# Shaping a minibinder against Streptomyces SsgA

The target is an SsgA family protein from Streptomyces, a regulator of sporulation and cell division.

Target sequence: MSEPRRRDDRAGRTAESPVAPWRTTGHRVHGDLEVPIEVVFSYDPADPWAVRASFGQVGGAVDWTLSRELLHAGTRTSCGVGDVQLWPMRRGGLQGRLRIRLGGTGVPVLVDVDRSALRSWLSATFHAVPAGTESARIDWAAEAEHIGPGVAPEVERDAGRGEASGYGDI

Its site combines the aromatic rings of Trp49 and Trp140, the acids Asp47, Glu69 and Glu143, and small nonpolar residues such as Val81 and Ala144. A helical, 68-residue minibinder meets this surface with its first two helices.

Starting binder: MSIEEMLREAKELFRLAEGDPEAREELKGVIETLRRERVRLGGISPSSRRKVEAVLRKYRHYRRRRRR

Predicted complex (target, then binder):
Amino acid sequence: MSEPRRRDDRAGRTAESPVAPWRTTGHRVHGDLEVPIEVVFSYDPADPWAVRASFGQVGGAVDWTLSRELLHAGTRTSCGVGDVQLWPMRRGGLQGRLRIRLGGTGVPVLVDVDRSALRSWLSATFHAVPAGTESARIDWAAEAEHIGPGVAPEVERDAGRGEASGYGDI
Amino acid sequence: MSIEEMLREAKELFRLAEGDPEAREELKGVIETLRRERVRLGGISPSSRRKVEAVLRKYRHYRRRRRR
């Protein structure tokens, strides 16, 4: 399939397609209650080891940068330590959910998402950037261009001076 | 030295070493390690930290043109 055009949007793309963000309704768990929240997972092949997750809350959202590998392993078995722990729910009416615990110095936050749907979305990321090939996706010109430390390296979470318990990491 | 500072220095050295393919390959390895381990729950492992720091020391001479 040869297209002499420069960079038009060819239907059926010839290389790897970007992975679309996955927007879903998850549930924030608090004691005996759960509240539906919007959860957005996104993947940028230029940062191939990371998955960005946005967890909705009153007044906004809290952003996390998570290991793609850890998130994938968590869809199959309990894993994680410290601030991020994951386990598939296997009993009761919660079968089919993955529970994510987002901790910190405050009260930890528990969020449930559909486990098989997350695994399917992660599979799309692994189709676009197979495990073990992540380094080939680094745009080395862009790496050299962005030198400054910024406010904090993974600064997505630092934007929130939300006093809140939003652990989101700073 | 934080992982963020190491990553910033590695990127700077990578840019400055444009004419040195061996340095660039080693610095790519450093940048890959830092980006991968930055998202790990335990952060960078001690053995990875030692390797990263050794490469950064090896190529710091490229910064001498421009050290504020």

All structures and binding outcomes here are computed predictions, not assay measurements. Each candidate is compared with the incumbent, the best design so far. Mutations are always in the binder, and the partners a residue touches are always the target's.

## Around the two tryptophans

Binder Glu32 lies against target Trp49 and Trp140 and hydrogen-bonds to Ser135. Does Glu32Ile do anything to predicted binding? Yes, it strengthens it, and this candidate becomes the incumbent. Isoleucine keeps all three neighbors without the hydrogen bond, and the pose shifts to let binder Arg40 pair with Glu69. A hydrocarbon probably suits these rings better than a carboxylate, which is costly to shield from water.

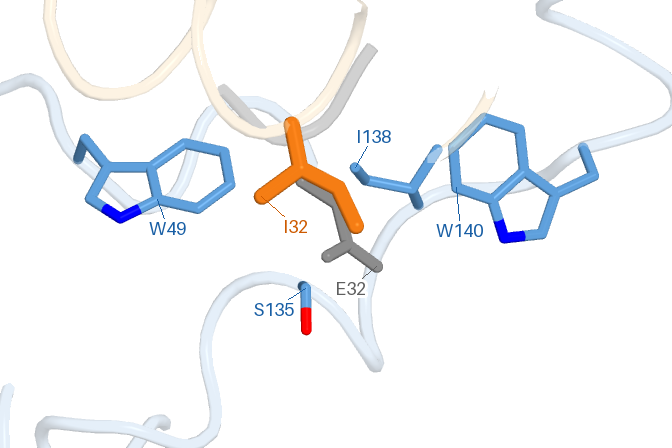
Glu32Ile by Trp49, Ser135 and Trp140, with the old side chain gray, the new one orange and target residues blue. The close-ups each come from a single predicted structure, whose polar contacts are dashed; the discussion ignores those that don't recur across predictions.

Lys11 forms a salt bridge with Glu143, Arg36 rests on Trp49, and Glu37 has no stable partner. Is Lys11Leu/Arg36Ile/Glu37Asp expected to keep, gain or lose binding? Likely to keep it, so the incumbent stays. Leu11 only grazes Glu143 and Pro149, Ile36 still covers Trp49, and Asp37 remains unpaired. The salt bridge seems dispensable here, unless another change offsets its loss.

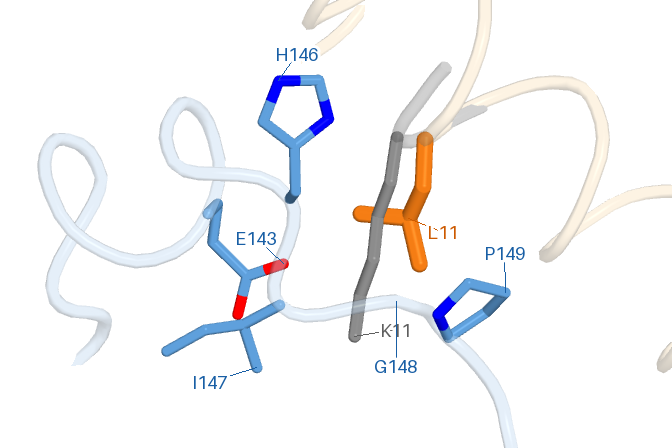
Lys11Leu near target Glu143 and Pro149.

Would Arg36Gln alone, at that same Trp49 contact, be predicted to bind more weakly or more strongly? Probably neither. Glutamine also leans on the ring, suggesting that this contact needs no positive charge.

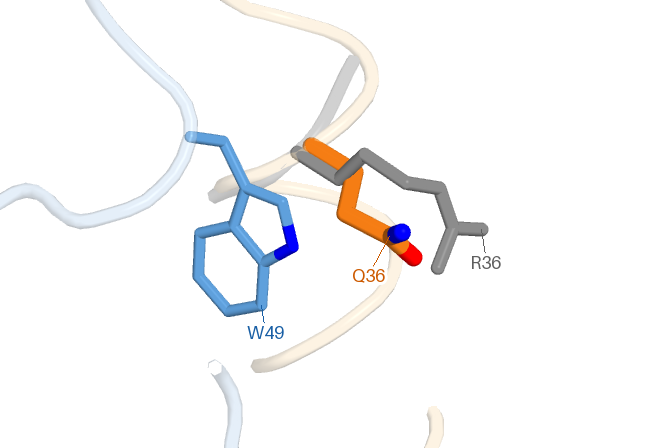
Arg36Gln beside Trp49, with the old binder overlaid on the new pose.

## Helix 2 and its neighbors

Arg38 only brushes Glu156. Does Arg38Asp gain or lose affinity in the model? Neither; affinity is conserved. Aspartate finds no lasting partner, so the arginine's glancing contact was probably worth little.

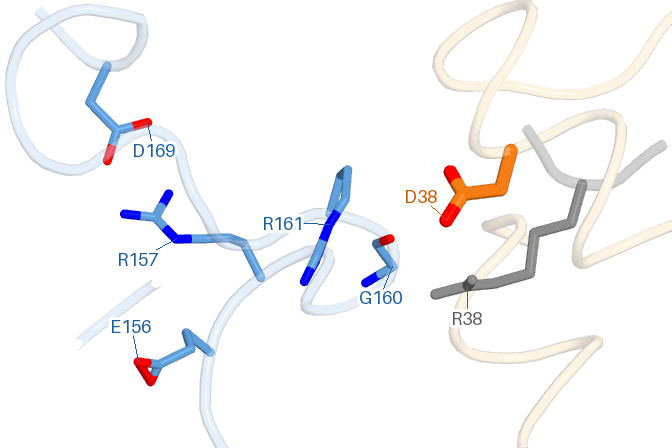
Arg38Asp near target Glu156 and Arg157.

Arg15 touches Ala144 and hydrogen-bonds to His146, Ile31 sits on Trp140, and Arg40 pairs with Glu69. Would dropping Arg15Tyr/Ile31Ala/Arg40Lys mean missing a better binder? No, predicted binding falls steeply. The model cannot place this candidate reliably. Shrinking Ile31 could leave Trp140 poorly covered, but the three effects cannot be separated.

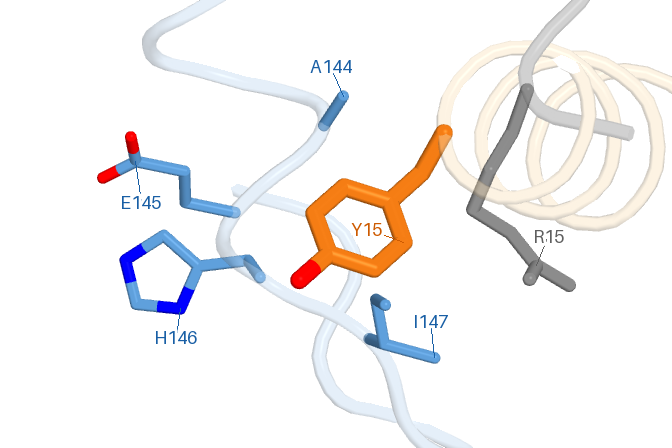
Arg15Tyr beside target residues Ala144 to Ile147.

Back at the arginine that skims Glu156, does Arg38Ile change computed binding at all? Yes, it weakens it greatly, leaving no trustworthy pose. Since aspartate is tolerated here, losing the arginine is not a sufficient reason, and the contacts offer no other.

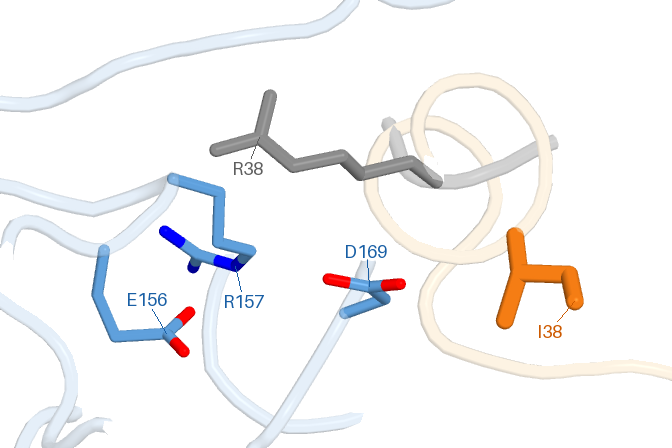
Arg38Ile overlaid on the earlier pose, near Glu156 and Arg157.

Val39 nestles against Trp49, Ala50 and Ser67, Leu41 touches Val81, and His61 in helix 3 has no regular partner. What should we expect of Val39Thr/Leu41Ala/His61Arg? Predicted binding holds level. Thr39 meets Thr65 and Ser67, Ala41 reaches Val81 and Val84, and Arg61 stays free, while binder Arg40 loses Glu69. This end of the interface appears able to resettle around modest changes.

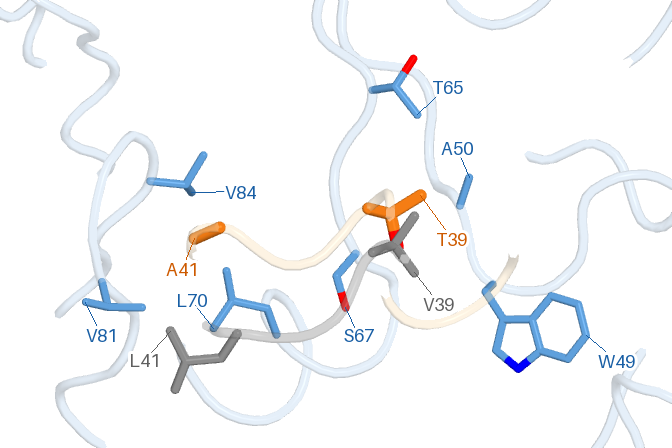
Val39Thr and Leu41Ala among Trp49, Thr65, Ser67, Val81 and Val84.

## Helix 1 and the surface around Glu143

Ser2, ahead of helix 1, makes no consistent contact. Would Ser2Leu bind more weakly or more strongly? The prediction is roughly equal. Leucine finds no partner either, so its extra nonpolar surface presumably goes unused.

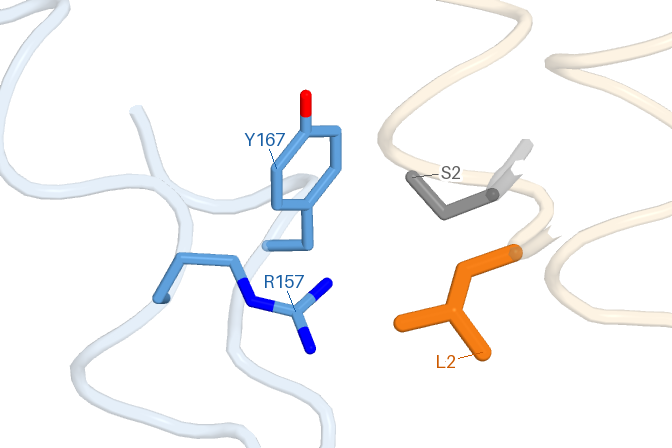
Ser2Leu with target Arg157 and Tyr167.

Arg8 also lacks a steady partner in the incumbent. Does reversing its charge with Arg8Glu gain or lose affinity? Neither, according to the model. Glutamate just skims Gly148 and Pro149, which offer no charged side chain to favor either sign.

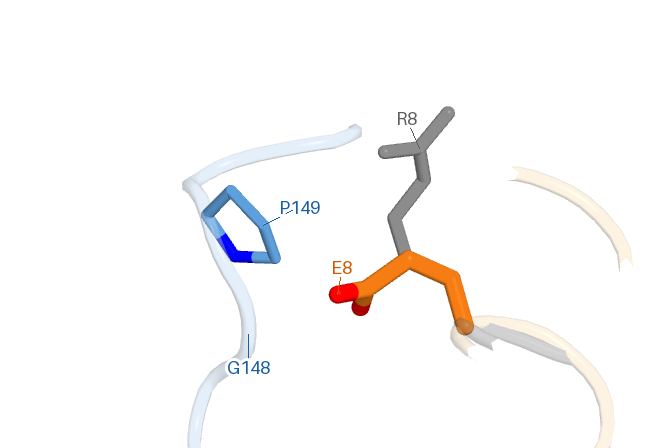
Arg8Glu near Gly148 and Pro149, with the old binder overlaid on the new pose.

Lys11 pairs with Glu143, while Leu16 and Ser47 have no lasting target contacts. Would skipping Lys11Arg/Leu16Glu/Ser47Gly mean missing a better binder? Yes, it is predicted to bind far better and becomes the incumbent. Arg11 keeps the salt bridge and also lies against His146, hydrogen-bonding to it; Glu16 and Gly47 remain unengaged. In the shifted pose, binder Arg15 bonds to the Ala144 backbone and Arg38 pairs with Asp47, while Arg40 releases Glu69. Arginine's broad guanidinium group can serve two partners, a plausible reason for the gain, though the other mutations may contribute.

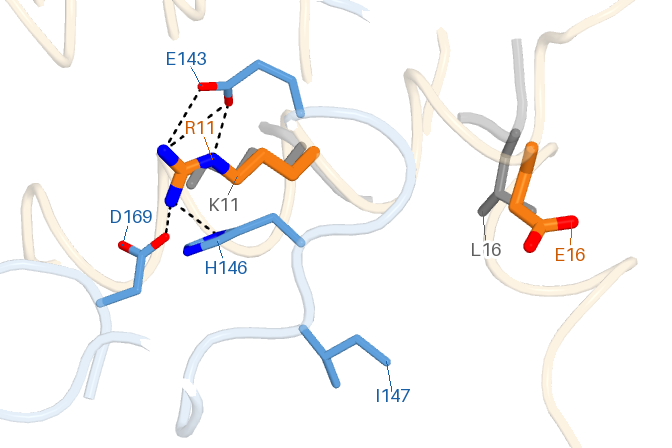
Lys11Arg and Leu16Glu, with target Glu143, His146, Ile147 and Asp169.

Arg11 now holds Glu143 and His146, Phe14 covers Trp140, Glu143 and Ala144, and Ile31 rests on Trp140. Does Arg11Trp/Phe14Leu/Ile31Met affect predicted binding? Yes, it weakens it sharply. Trp11 moves to Ala144 and Ile147, Leu14 hardly reaches Trp140, and Met31 touches Trp140 and Glu143. Binder Arg15 loses Ala144, and Arg38 loses Asp47. The new nonpolar contacts apparently cannot replace the polar network and the phenyl ring together.

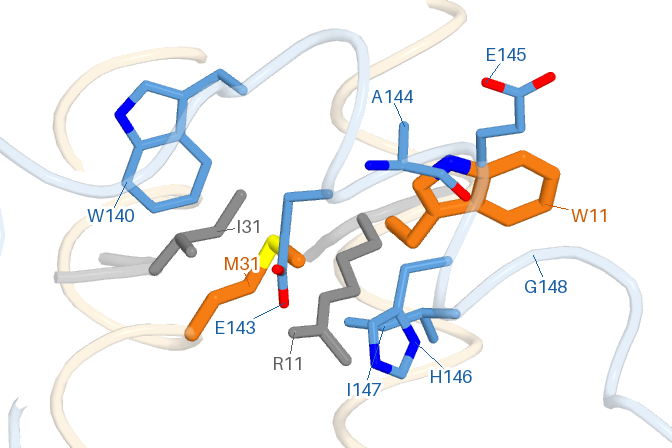
Arg11Trp and Ile31Met near Trp140, Glu143, Ala144 and Ile147.

## From Trp140 across to Glu69

Leu7 has no stable target contact, Ile31 lies on Trp140, and Arg38 pairs with Asp47. Is Leu7Glu/Ile31Lys/Arg38His likely to keep, gain or lose binding? Likely to lose a great deal. The binder adopts a different pose, with Lys31 touching Trp140 and pairing with Glu143, and neither Glu7 nor His38 engaged. A new salt bridge need not pay off when the surrounding arrangement changes.

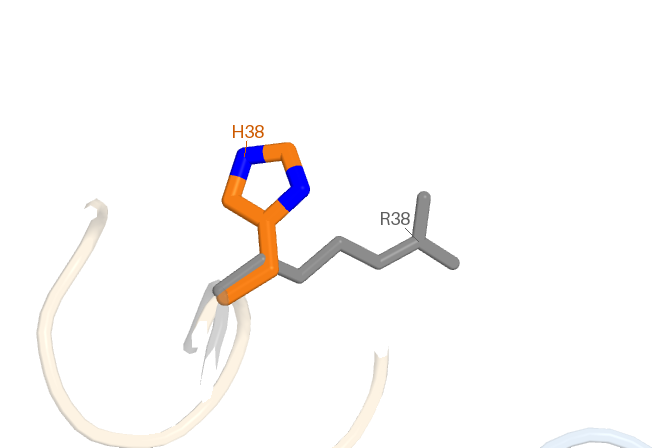
Arg38His, with the old binder overlaid on the new pose and no target residue close enough to draw.

Ser2 and Glu18 are loop residues without regular partners, and Arg36 leans on Trp49. Would Ser2Asn/Glu18Leu/Arg36His bind more weakly or more strongly? More strongly, the model predicts, and it takes over as incumbent. His36 keeps Trp49 and adds contact and a hydrogen bond with Glu69, while Asn2 and Leu18 stay free. Binder Val39 regains Ala50, although Phe14 loses Glu143, Arg38 loses Asp47 and Leu41 loses Gly80. Histidine's compact polar ring may suit a spot between an aromatic and an acid, but it is not tested alone.

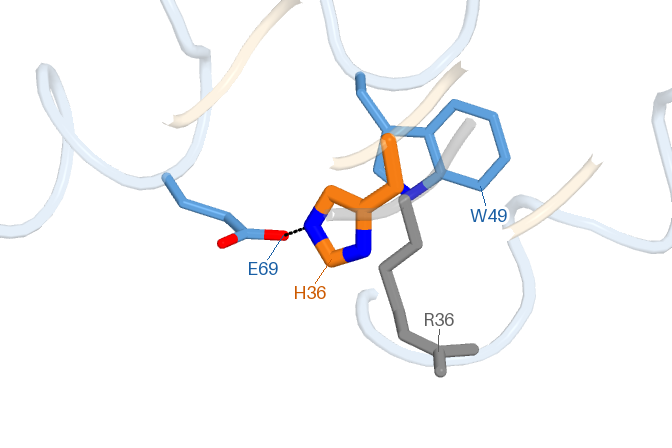
Arg36His with target Trp49 and Glu69.

Ile31 still sits against Trp140. Does Ile31His gain or lose predicted affinity? It loses heavily, and no dependable pose emerges. This single mutation suggests that isoleucine's branched, nonpolar shape matters, which fits the declines in the combinations carrying alanine, methionine or lysine here.

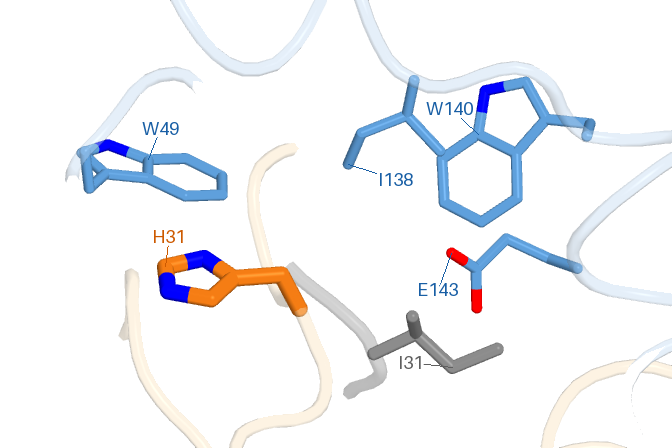
Ile31His overlaid on the earlier pose, near Trp49, Ile138, Trp140 and Glu143.

## Both helices and the Val81 edge

Leu7 makes no steady contact with the target. Would leaving out Leu7Lys forfeit a better binder? No, computed binding drops sharply. Lysine has no partner either, but the pose shifts: binder Arg15 loses its bond to the Ala144 backbone as Arg40 regains Glu69. Leucine might support the binder's own helix packing, though the target contacts cannot establish that.

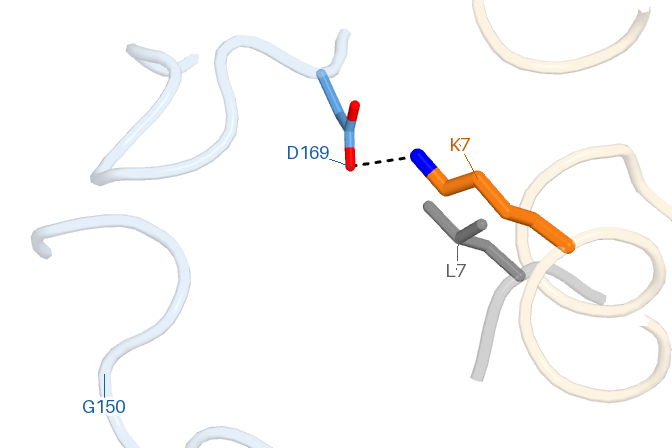
Leu7Lys with target Gly150 and Asp169.

Arg11 engages Glu143 and His146, Lys28 lies along Trp140, and His36 spans Trp49 and Glu69. Does Arg11Asn/Lys28Ile/His36Leu do anything to modelled binding? Yes, it weakens it severely, and the binder's placement becomes uncertain. Asparagine probably lacks arginine's reach, and a leucine side chain cannot hydrogen-bond to Glu69, but no one mutation can be blamed.

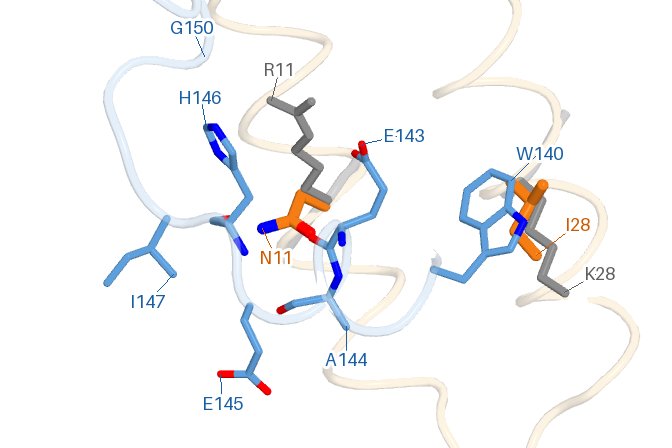
Arg11Asn and Lys28Ile overlaid on the earlier pose, near Trp140, Glu143 and His146.

Arg15 touches Ala144 and bonds to its backbone, His36 contacts Trp49 and Glu69, and Arg38 is now unpaired. Is Arg15Phe/His36Tyr/Arg38Ala expected to keep its binding? No, it likely loses much of it. Tyr36 reproduces histidine's contacts and Ala38 stays free, but Phe15 meets Ala144 without the hydrogen bond, and binder Val39 leaves Trp49. Either loss could contribute.

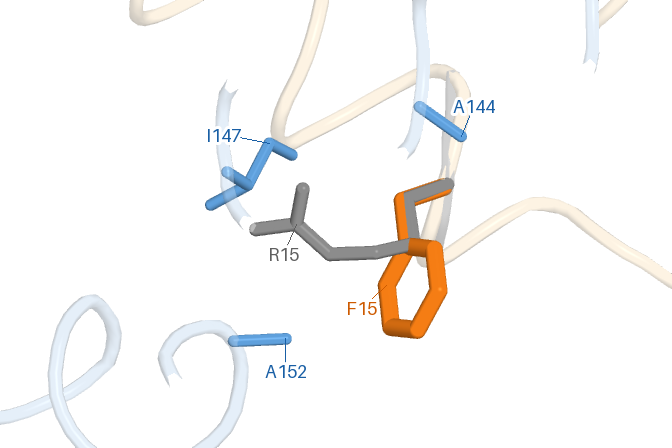
Arg15Phe near Ala144 and Ile147, with the old binder overlaid on the new pose.

Arg8 grazes Gly148 and Pro149, Arg11 holds Glu143 and His146, and Leu41 touches Val81. Would Arg8Leu/Arg11Thr/Leu41Asp bind more weakly or more strongly? Far more weakly, the model suggests. Leu8 disengages and Thr11 scarcely reaches Glu143. Asp41 meets Leu70, Gly80 and Val81 and bonds to the backbone of Val81 and Gly82, but binder Arg15 loses its Ala144 bond and Arg35 its salt bridge with Asp47. Gains at the edge seem unable to repay these losses.

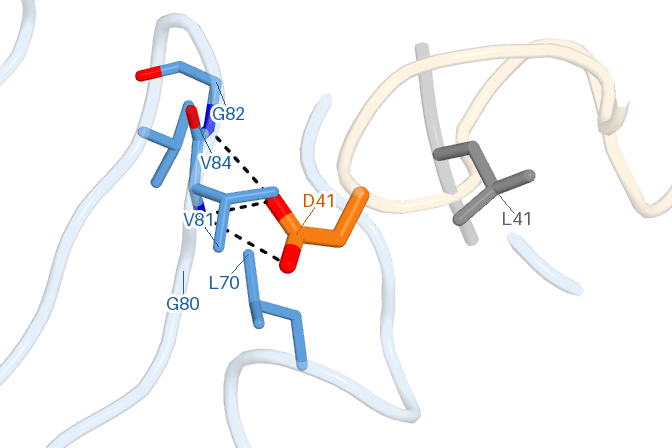
Leu41Asp near Leu70, Gly80, Val81 and Gly82, with the old binder overlaid on the new pose.

Gly42, in the loop after helix 2, has no consistent partner. Does Gly42Glu gain or lose affinity? It loses predicted affinity, despite a new contact with Val81. The loop may need glycine's flexibility, or a charge may sit poorly beside valine.

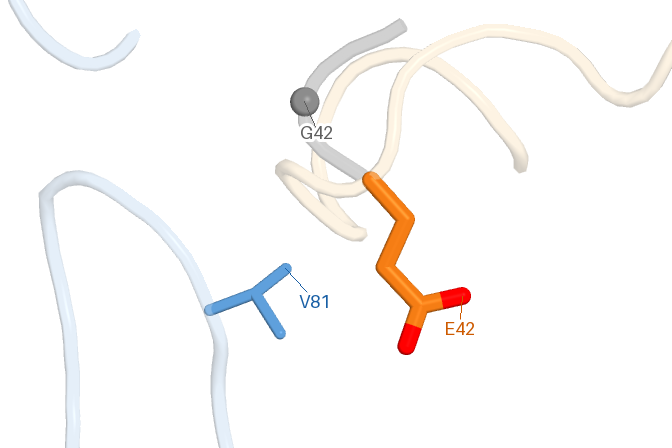
Gly42Glu beside Val81, with the old binder overlaid on the new pose.

## What this surface wants

The best design carries Ser2Asn/Lys11Arg/Leu16Glu/Glu18Leu/Glu32Ile/Arg36His/Ser47Gly. It has a confidently modelled interface and is predicted to bind far better than the start.

Final binder: MNIEEMLREARELFREALGDPEAREELKGVIITLRHERVRLGGISPGSRRKVEAVLRKYRHYRRRRRR

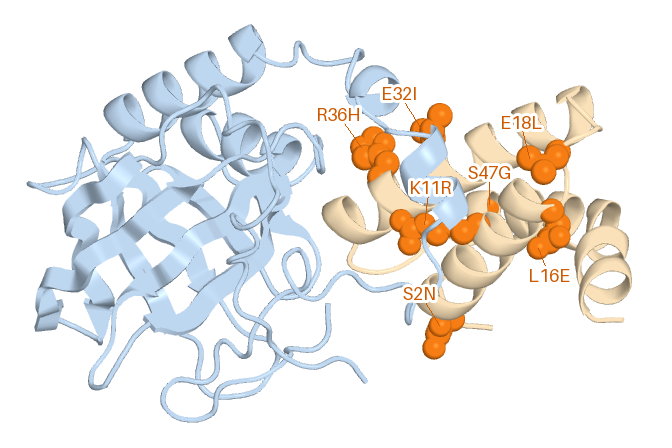
The final complex, with the target pale blue, the binder pale orange and side chains that differ from the start as orange spheres.

The predictions favor nonpolar cover for the target's tryptophans: binder Phe14, Ile31 and the long side chain of Lys28 on Trp140, Val39 on Trp49, and Ile32 touching both. The two isoleucines have the clearest single-mutation support.

Around that core, they favor polar side chains that also pack: Arg11 for target Glu143 and His146, Arg15 for the Ala144 backbone, and His36 for Trp49 and Glu69. Evidence for these comes from combinations. Binder Arg35, never mutated, links Asp47, Glu143 and the Ala46 backbone, while Leu41 covers Val81.

The predictions disfavor replacing Ile31, lysine at binder position 7, isoleucine at 38 and glutamate at 42, so even positions with little target contact deserve care. They also argue against trading the arginine network for extra contacts at the rim.